An arginine, long, flexible and positively charged, sits on a strand of the target, the HTH-type transcriptional regulator TtuA, in a site that also spans helices and loops. The starting design is an 87-residue minibinder. All structures and binding outcomes here are computed, and none comes from an assay.

Target sequence: MSFGFDLDLLKTFAAVVDCSGFTKAAERVHLTQSTVSQQIKKLEVNLGTSLLRRDKSTGTVETTEAGELLLSYARKILAMADEAAEVMRRPSAPRMVRLGVPEDFAGRRLIDLLSGFSAASPHIRLDTVSGWSTELRRLLDAGEIDLALIKREPGDGACLASWKEELLWVESATRPVETDPVPLAVFPVGCIYRDRAIRAIERSGRRWRIAYTSQGLMGVQAAVASGLGISLLPSDAVLSEHRKLDQLDGFDDQPASEMALVKGRASLSAEAQSVGQFLADSLGS

Starting binder: SWYFLWFNPDTGELTYSSDPEDDDDAIFVDLYLDEEEAEELLEIALSADDEDDLEREFRAFMEEYFAGNEEKFEEALEILRRFLRRR

Here is the predicted structure of the unmutated complex.
């Protein structure tokens, strides 16, 4: 695969911009001026566009629009290469495990999890990302995260561990709402609870509307508590400000959903296995 | 395409090129020129009577094409003076 550039070409280009010229850039990158000129020309030919121009107000070199764009990428690429080299030079650096978590897990439970794990395994650093089930699966498949806690239908694929989640229909404990149409307070598209809620209402022949959408659990909980809408939530997310709805209220019980600890296709490192075991132990209690 | 003026202190030659051969001894005038500007600057250097004439003509060139950039003027003038002294 050819990018039309390599790290040396990007370094030279950045140096010419940073030094506003070729003489100081050549000194900085330890090349002759002719070599610097040839590398810039090679880069421009390979990319099919001019990257530099003369600034009429100063008489010095500056970037074209394409050059400015390339420069922004070049700085990121070079910084990442430097980071990779530093990591390889220091093999005793803390080992990182990348963990995906569901949006309704992130807040306090995440902090408690990190605190407990840090005490038990100080040599392993967790890096977390929050997301919906489809995004977390994409990140796992791409190898961008090592493990994820995924909210899914029971048995929807392999897993290292799984937990049932009882789902409850809830409304405000004090401010009941009109249910024709059913006003839903929900997470964004891609959330299993949203999908289940909508499908369940539709199967009953009833109409629904989105009254409120929130990325976070606290926002959905607050919307329900305030009487903005009804939601389908896991039982441990239900607050004292909520009231459970049942068949007498016109809301059928829903089957349990599943939270599953999943990995990507690669074998887990010893560090990732330790994180997985810790999660299984901590969440299974 | 962009051009540079370069001076070979061993041979005394001053030329311009958009794609110069790699030459460890060459000294490049760090001015980003189009071809017409490179030809004009080369003619200024080749036709100068003395260092005062060179400086006057080159300053006018820098005012016209490089916004009178003093740092670039002084840097490039030193190279052009070396050429003139070898001529």
């Amino acid at each position: 695969m050819s990018f039309g550039f390599d790290l040396d070409l990007l370094k030279t280009f950045a140096a010419v911009v940073d030094c506003s010229g070729f003489t100081k850039a050549a000194e900085r990158v330890h090349l002759t001026q002719s070599t610097v000129s040839q590398q810039i020309k090679k880069l421009e030919v390979n990319l099919g566009t001019s990257l530099l121009r003369r600034d009429k107000s100063t008489g010095t070199v500056e970037t074209t629009e394409a050059g400015e764009l390339l420069l922004s990428y070049a700085r990121k690429i070079l910084a990442m290469a430097d980071e990779a080299a530093e990591v390889m030079r220091r093999p005793s650096a803390p080992r990182m495990v990348r963990l995906g978590v569901p949006e309704d897990f992130a807040g306090r439970r995440l902090i408690d999890l990190l605190s407990g794990f840090s005490a038990a395994s100080p040599h392993i650093r967790l890096d977390t990302v929050s997301g919906w089930s489809t995004e977390l699966r994409r990140l796992l498949d791409a190898g961008e995260i090592d493990l994820a806690l995924i909210k899914r239908e029971p048995g929807d694929g392999a897993c290292l561990a799984s937990w049932k989640e009882e789902l409850l229909w809830v409304e405000s404990a004090t401010r009941p709402v009109e249910t024709d149409p059913v006003p839903l307070a929900v997470f964004p598209v891609g959330c299993i609870y949203r999908d289940r809620a909508i499908r369940a209402i539709e199967r009953s022949g009833r109409r629904w509307r989105i009254a409120y959408t929130s990325q976070g659990l606290m926002g959905v909980q607050a919307a329900v508590a305030s009487g903005l809408g009804i939601s389908l939530l896991p039982s441990d997310a239900v607050l004292s400000e909520h009231r459970k709805l049942d068949q007498l209220d016109g809301f059928d019980d829903q089957p349990a959903s599943e939270m599953a600890l999943v990995k990507g296709r690669a074998s887990l490192s010893a560090e990732a296995q330790s994180v997985g075991q810790f999660l299984a132990d901590s969440l299974g209690s | 395409s962009w051009y540079f003026l370069w001076f070979n202190p061993d041979t005394g030659e001053l030329t311009y090129s958009s794609d110069p051969e790699d030459d460890d001894d060459a000294i490049f005038v760090d001015l980003y020129l189009d071809e017409e500007e490179a030809e004009e600057l080369l003619e200024i250097a080749l036709s100068a009577d003395d260092e005062d004439d060179l400086e006057r003509e080159f300053r006018a060139f820098m005012e016209e094409y490089f916004a009178g950039n003093e740092e670039k003027f002084e840097e490039a003038l030193e190279i052009l003076r070396r050429f003139l002294r070898r001529r």

Each design alters the reference, the best binder so far, and is compared with it.

## Design 1: binder position 65

The substitution is tyrosine 65 to leucine, in the second helix, where tyrosine's backbone hydrogen-bonds to the target's Arg54. With this change, predicted binding weakens. No reliable bound arrangement emerges, and a backbone contact does not explain why the side chain matters.

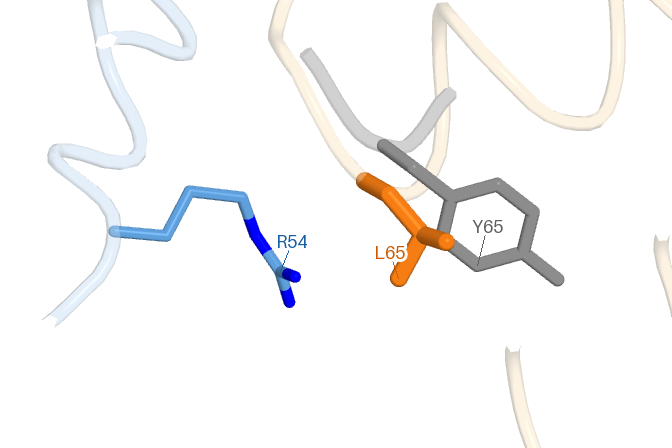
Tyrosine 65 to leucine near the target's Arg54, with the old side chain gray, the new one orange and target residues blue. Here and below, any dashes link polar atoms that lie close in one sampled model; the text follows the consensus of the predictions, so the two can differ.

## Design 2: binder position 37

Glutamate 37 to aspartate shortens a first-helix residue that forms a salt bridge with the target's Arg54. Predicted affinity decreases sharply. The binder's placement becomes uncertain, perhaps because aspartate keeps the charge but lacks the reach.

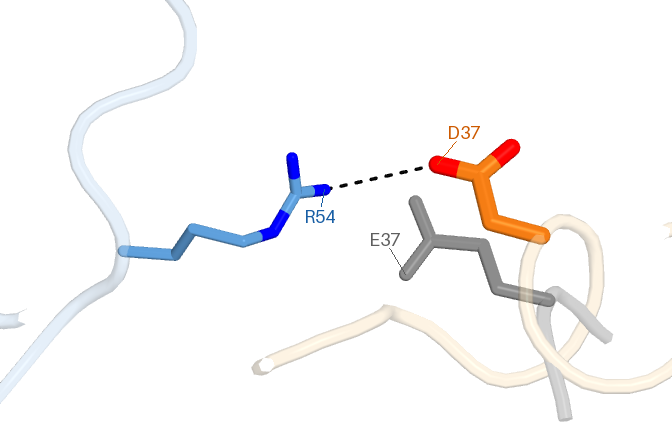
Glutamate 37 to aspartate beside the target's Arg54.

## Design 3: binder position 32

Tyrosine 32 to leucine replaces a loop residue that lies against the target's Phe22 and Leu52 and bonds through its backbone to Arg54. The binder's modelled hold is stronger, and this becomes the reference. Leucine keeps the hydrogen bond and settles against the target's Arg53 and Val61, suggesting that a smaller nonpolar group fits these strands better. The binder's Asp22 and Asp23 also gain hydrogen bonds to the target's Thr35 and Ser34, respectively.

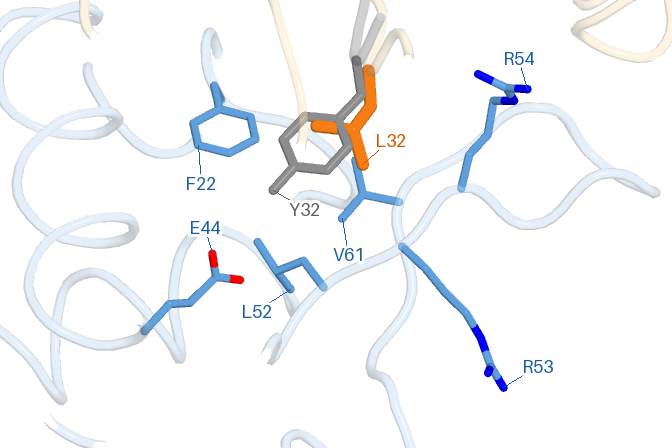
Tyrosine 32 to leucine among the target's Phe22, Leu52, Arg53, Arg54 and Val61.

## Design 4: binder positions 28 and 67

Phenylalanine 28 to methionine comes with alanine 67 to glycine, both in loops. The phenylalanine touches the target's Gln33 and Ser34, the alanine its Thr58. The pair is a large improvement for predicted binding and is carried forward.

Met28 meets the target's Phe22 and Gln33, with a backbone hydrogen bond to the latter, while Gly67 bonds backbone to backbone with its Lys56. The binder's Trp6 gains contact with the target's Gln33 and Ser37, and its Ser1 bonds to Lys41, though its Asp22 loses hydrogen bonds. Added flexibility may help both loops settle, but neither substitution can be credited alone.

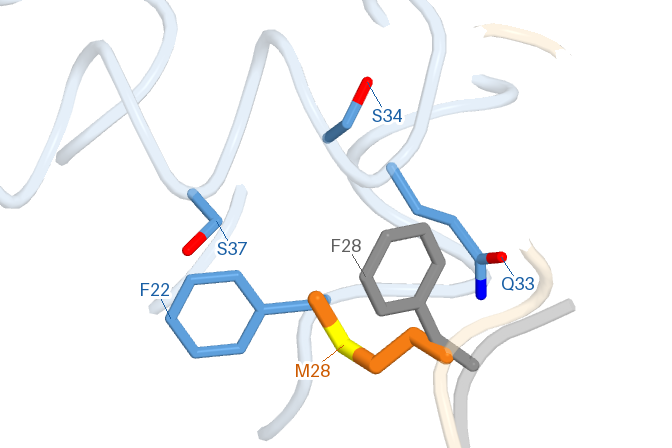
Phenylalanine 28 to methionine with the target's Phe22, Gln33, Ser34 and Ser37.

## Design 5: binder position 67

Glycine 67 to glutamine adds a side chain where the backbone pairs with the target's Lys56. It is roughly neutral for predicted binding, and the reference stands. Gln67 still bonds to that backbone and touches the target's Ser57, possibly offsetting contacts that the binder's Phe66 and Lys72 lose with the target's Gly59.

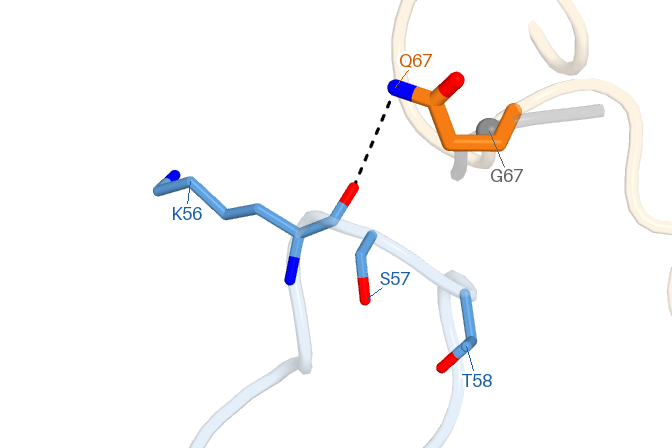
Glycine 67 to glutamine near the target's Lys56, Ser57 and Thr58.

## Design 6: binder position 6

Tryptophan 6 to isoleucine changes a first-strand residue resting on the target's Gln33, Ser34 and Ser37. Predicted affinity goes down. Isoleucine makes no lasting contact, and although other binder contacts rearrange, they apparently cannot replace the broad ring's coverage of this helix.

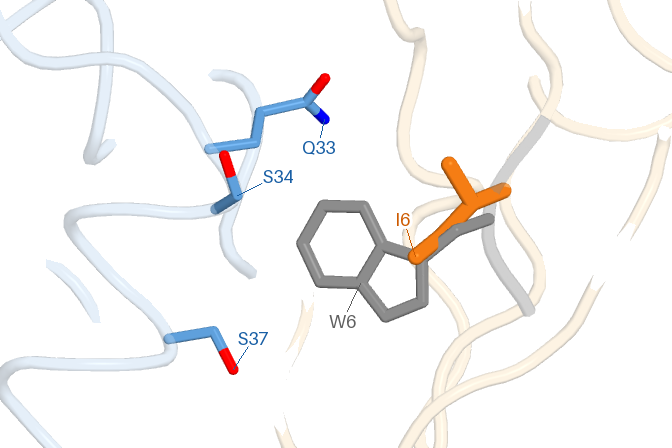
Tryptophan 6 to isoleucine facing the target's Gln33, Ser34 and Ser37.

## Design 7: binder position 71

Glutamate 71 to asparagine removes the third-helix charge that pairs with the target's Lys24. Predicted binding holds about steady, and the reference is unchanged. Asparagine has no persistent target partner, so the salt bridge seems to add little, as is common for charge pairs exposed to water.

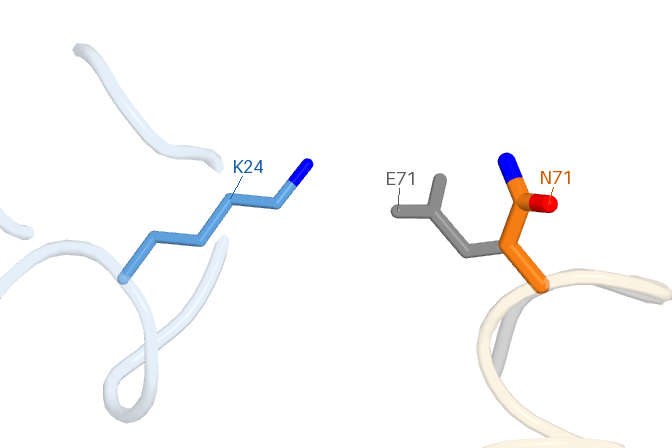
Glutamate 71 to asparagine near the target's Lys24.

## Design 8: binder positions 22 and 32

Aspartate 22 to tryptophan accompanies leucine 32 to isoleucine, both in loops. The aspartate only grazes the target's Ser34, Thr35 and Gln38, while the leucine contacts its Arg53, Arg54 and Val61. Computed affinity decreases.

Trp22 finds no stable partner, Ile32 trades the target's Arg53 for Phe22, and the binder's Pro20 and Gly67 lose backbone hydrogen bonds. Either the added bulk or the altered branching could be responsible.

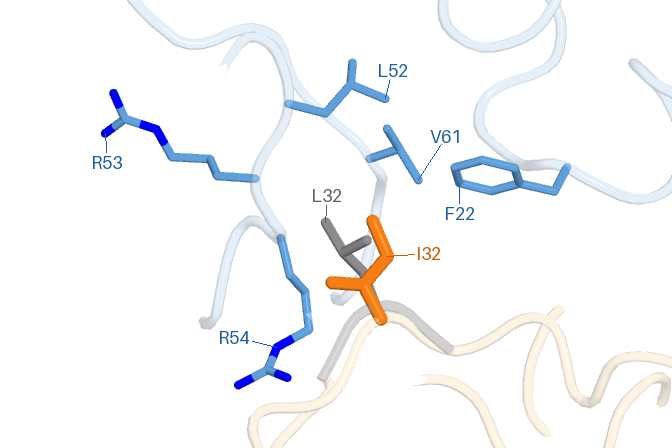
Leucine 32 to isoleucine among the target's Phe22, Leu52, Arg53, Arg54 and Val61.

## Design 9: binder positions 66 and 72

Phenylalanine 66 to tryptophan is paired with lysine 72 to isoleucine. The loop phenylalanine lies against the target's Arg54 and Gly59, pairing backbones with the glycine, which the third-helix lysine also touches. The modelled hold is weaker.

Both new residues merely brush the target, and the binder's Tyr65 loses its bond to the target's Arg54. The larger ring may fit poorly, or the lysine's reach may be missed.

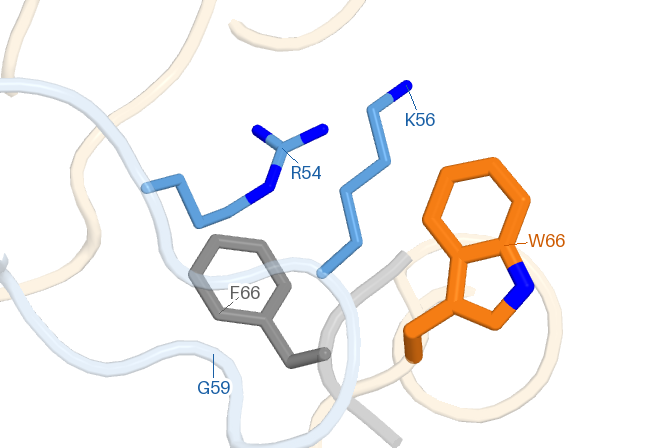
Phenylalanine 66 to tryptophan near the target's Arg54, Lys56 and Gly59.

## Design 10: binder position 21

Glutamate 21 to proline alters a loop residue in only faint contact with the target's Ser34 and Gln38. It is an improvement for predicted binding and joins the reference.

Pro21's backbone hydrogen-bonds to both residues. The binder's Ser18 and Asp19 engage the target's Lys41, the latter by a salt bridge, in place of its Ser1. Its Pro20 loses a bond to the target's Gln38 but meets Ser37. Proline restricts backbone rotation and plausibly holds the loop in a shape that matches this helix.

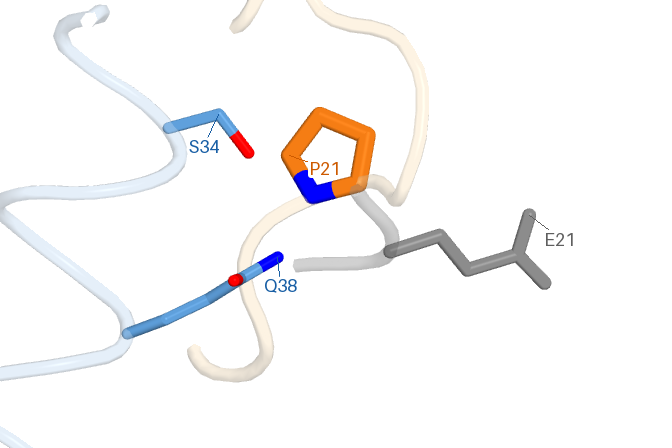
Glutamate 21 to proline beside the target's Ser34 and Gln38.

## Design 11: binder positions 37 and 65

Glutamate 37 to phenylalanine and tyrosine 65 to leucine change helical residues that engage the target's Arg54, by salt bridge and backbone hydrogen bond respectively. The combination is unfavorable for predicted binding.

Leu65 keeps the backbone bond, but Phe37 only skims the arginine, and the binder's Trp2 shifts from the target's Leu52 and Arg53 toward Phe22, Ile40 and Lys41. The lost charge pair is a plausible cause, though leucine alone also fares worse in design 1.

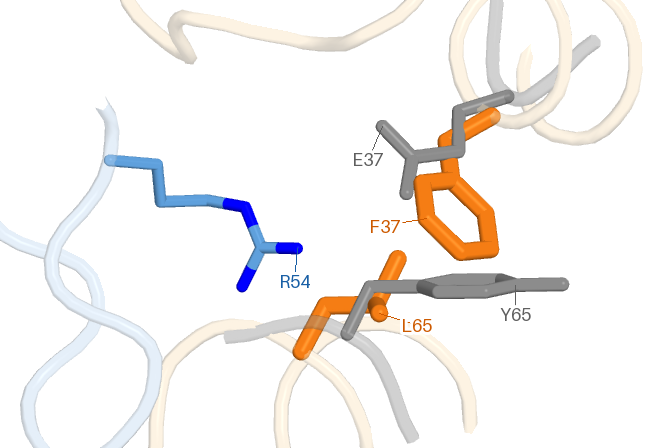
Glutamate 37 to phenylalanine and tyrosine 65 to leucine around the target's Arg54.

## Design 12: binder position 69

Asparagine 69 to isoleucine replaces a loop residue hydrogen-bonded to the backbone of the target's Thr58. Predicted affinity goes down. Isoleucine's side chain cannot make that bond, a likely cause, and it keeps no regular contact. The binder's Trp2 shifts as before, and its Ser18 lets go of the target's Lys41.

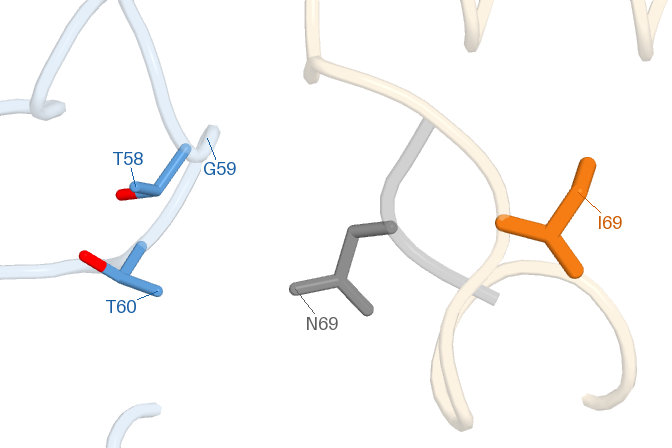
Asparagine 69 to isoleucine near the target's Thr58, Gly59 and Thr60.

## Design 13: binder position 34

Aspartate 34 to phenylalanine changes a loop residue that scarcely reaches the target's Arg54. Predicted binding holds about steady, and the reference stays. The ring's contact is equally marginal, suggesting that this position is peripheral.

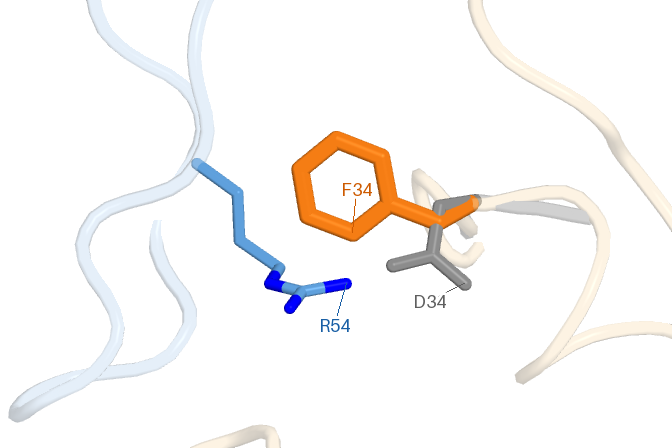
Aspartate 34 to phenylalanine near the target's Arg54.

## Design 14: binder positions 30 and 32

Aspartate 30 to tyrosine comes with leucine 32 to tryptophan. The loop aspartate nestles against the target's Gly21, Phe22 and Thr23, hydrogen-bonding to the Phe22 and Thr23 backbones and the threonine side chain. The leucine contacts the target's Arg54 and Val61. Predicted affinity decreases steeply.

No dependable complex emerges. Lost hydrogen bonds and crowding by the large rings are both plausible, and the substitutions' effects cannot be separated.

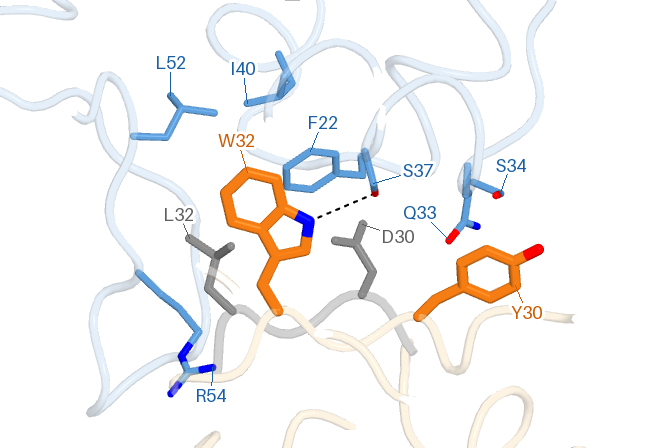
Aspartate 30 to tyrosine and leucine 32 to tryptophan, with target residues including Phe22, Gln33, Leu52 and Arg54.

## Design 15: binder position 28

Methionine 28 to asparagine makes a polar residue of one that touches the target's Phe22 and Gln33. The modelled hold is much weaker.

Asparagine keeps the target's Gln33 and adds a hydrogen bond to its Ser37, but loses Phe22. The binder's Phe66, Gly67 and Lys72 also lose contacts. Nonpolar contact here seems worth more than the added bond.

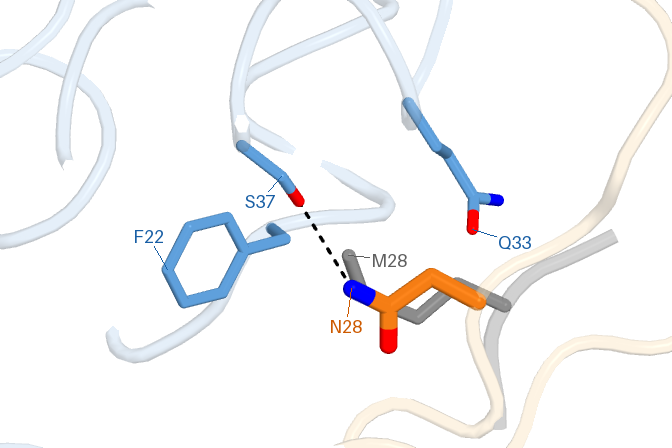
Methionine 28 to asparagine with the target's Phe22, Gln33 and Ser37.

## What the predictions favor

The best binder is design 10, with a confidently modelled interface and far better predicted binding than the start. It carries glutamate 21 to proline, phenylalanine 28 to methionine, tyrosine 32 to leucine and alanine 67 to glycine.

Final binder: SWYFLWFNPDTGELTYSSDPPDDDDAIMVDLLLDEEEAEELLEIALSADDEDDLEREFRAFMEEYFGGNEEKFEEALEILRRFLRRR

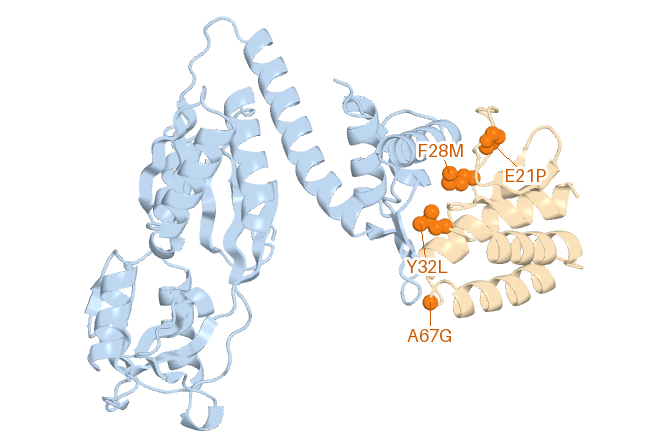
The final complex, with the target pale blue, the binder pale orange and the changed side chains as orange spheres.

Around the target's Arg54, the predictions favor a long acidic side chain at binder position 37, tyrosine at 65 and a medium nonpolar residue, leucine, at 32. Against the target's Phe22 they favor a flexible nonpolar methionine at binder position 28. Along the helix bearing its Ser34, they favor the binder's broad Trp6 and rigid Pro21, and at the backbone of its Thr58, a hydrogen-bonding side chain such as the binder's Asn69.

The binder's Asp30, Phe66 and Lys72 appear worth keeping, though each is changed only in a pair. Its positions 34, 67 and 71 tolerate the alternatives tried. The predictions argue against shortening the acid at binder position 37, a short polar residue at 28, isoleucine at 6 or 69, and large rings placed together at 30 and 32.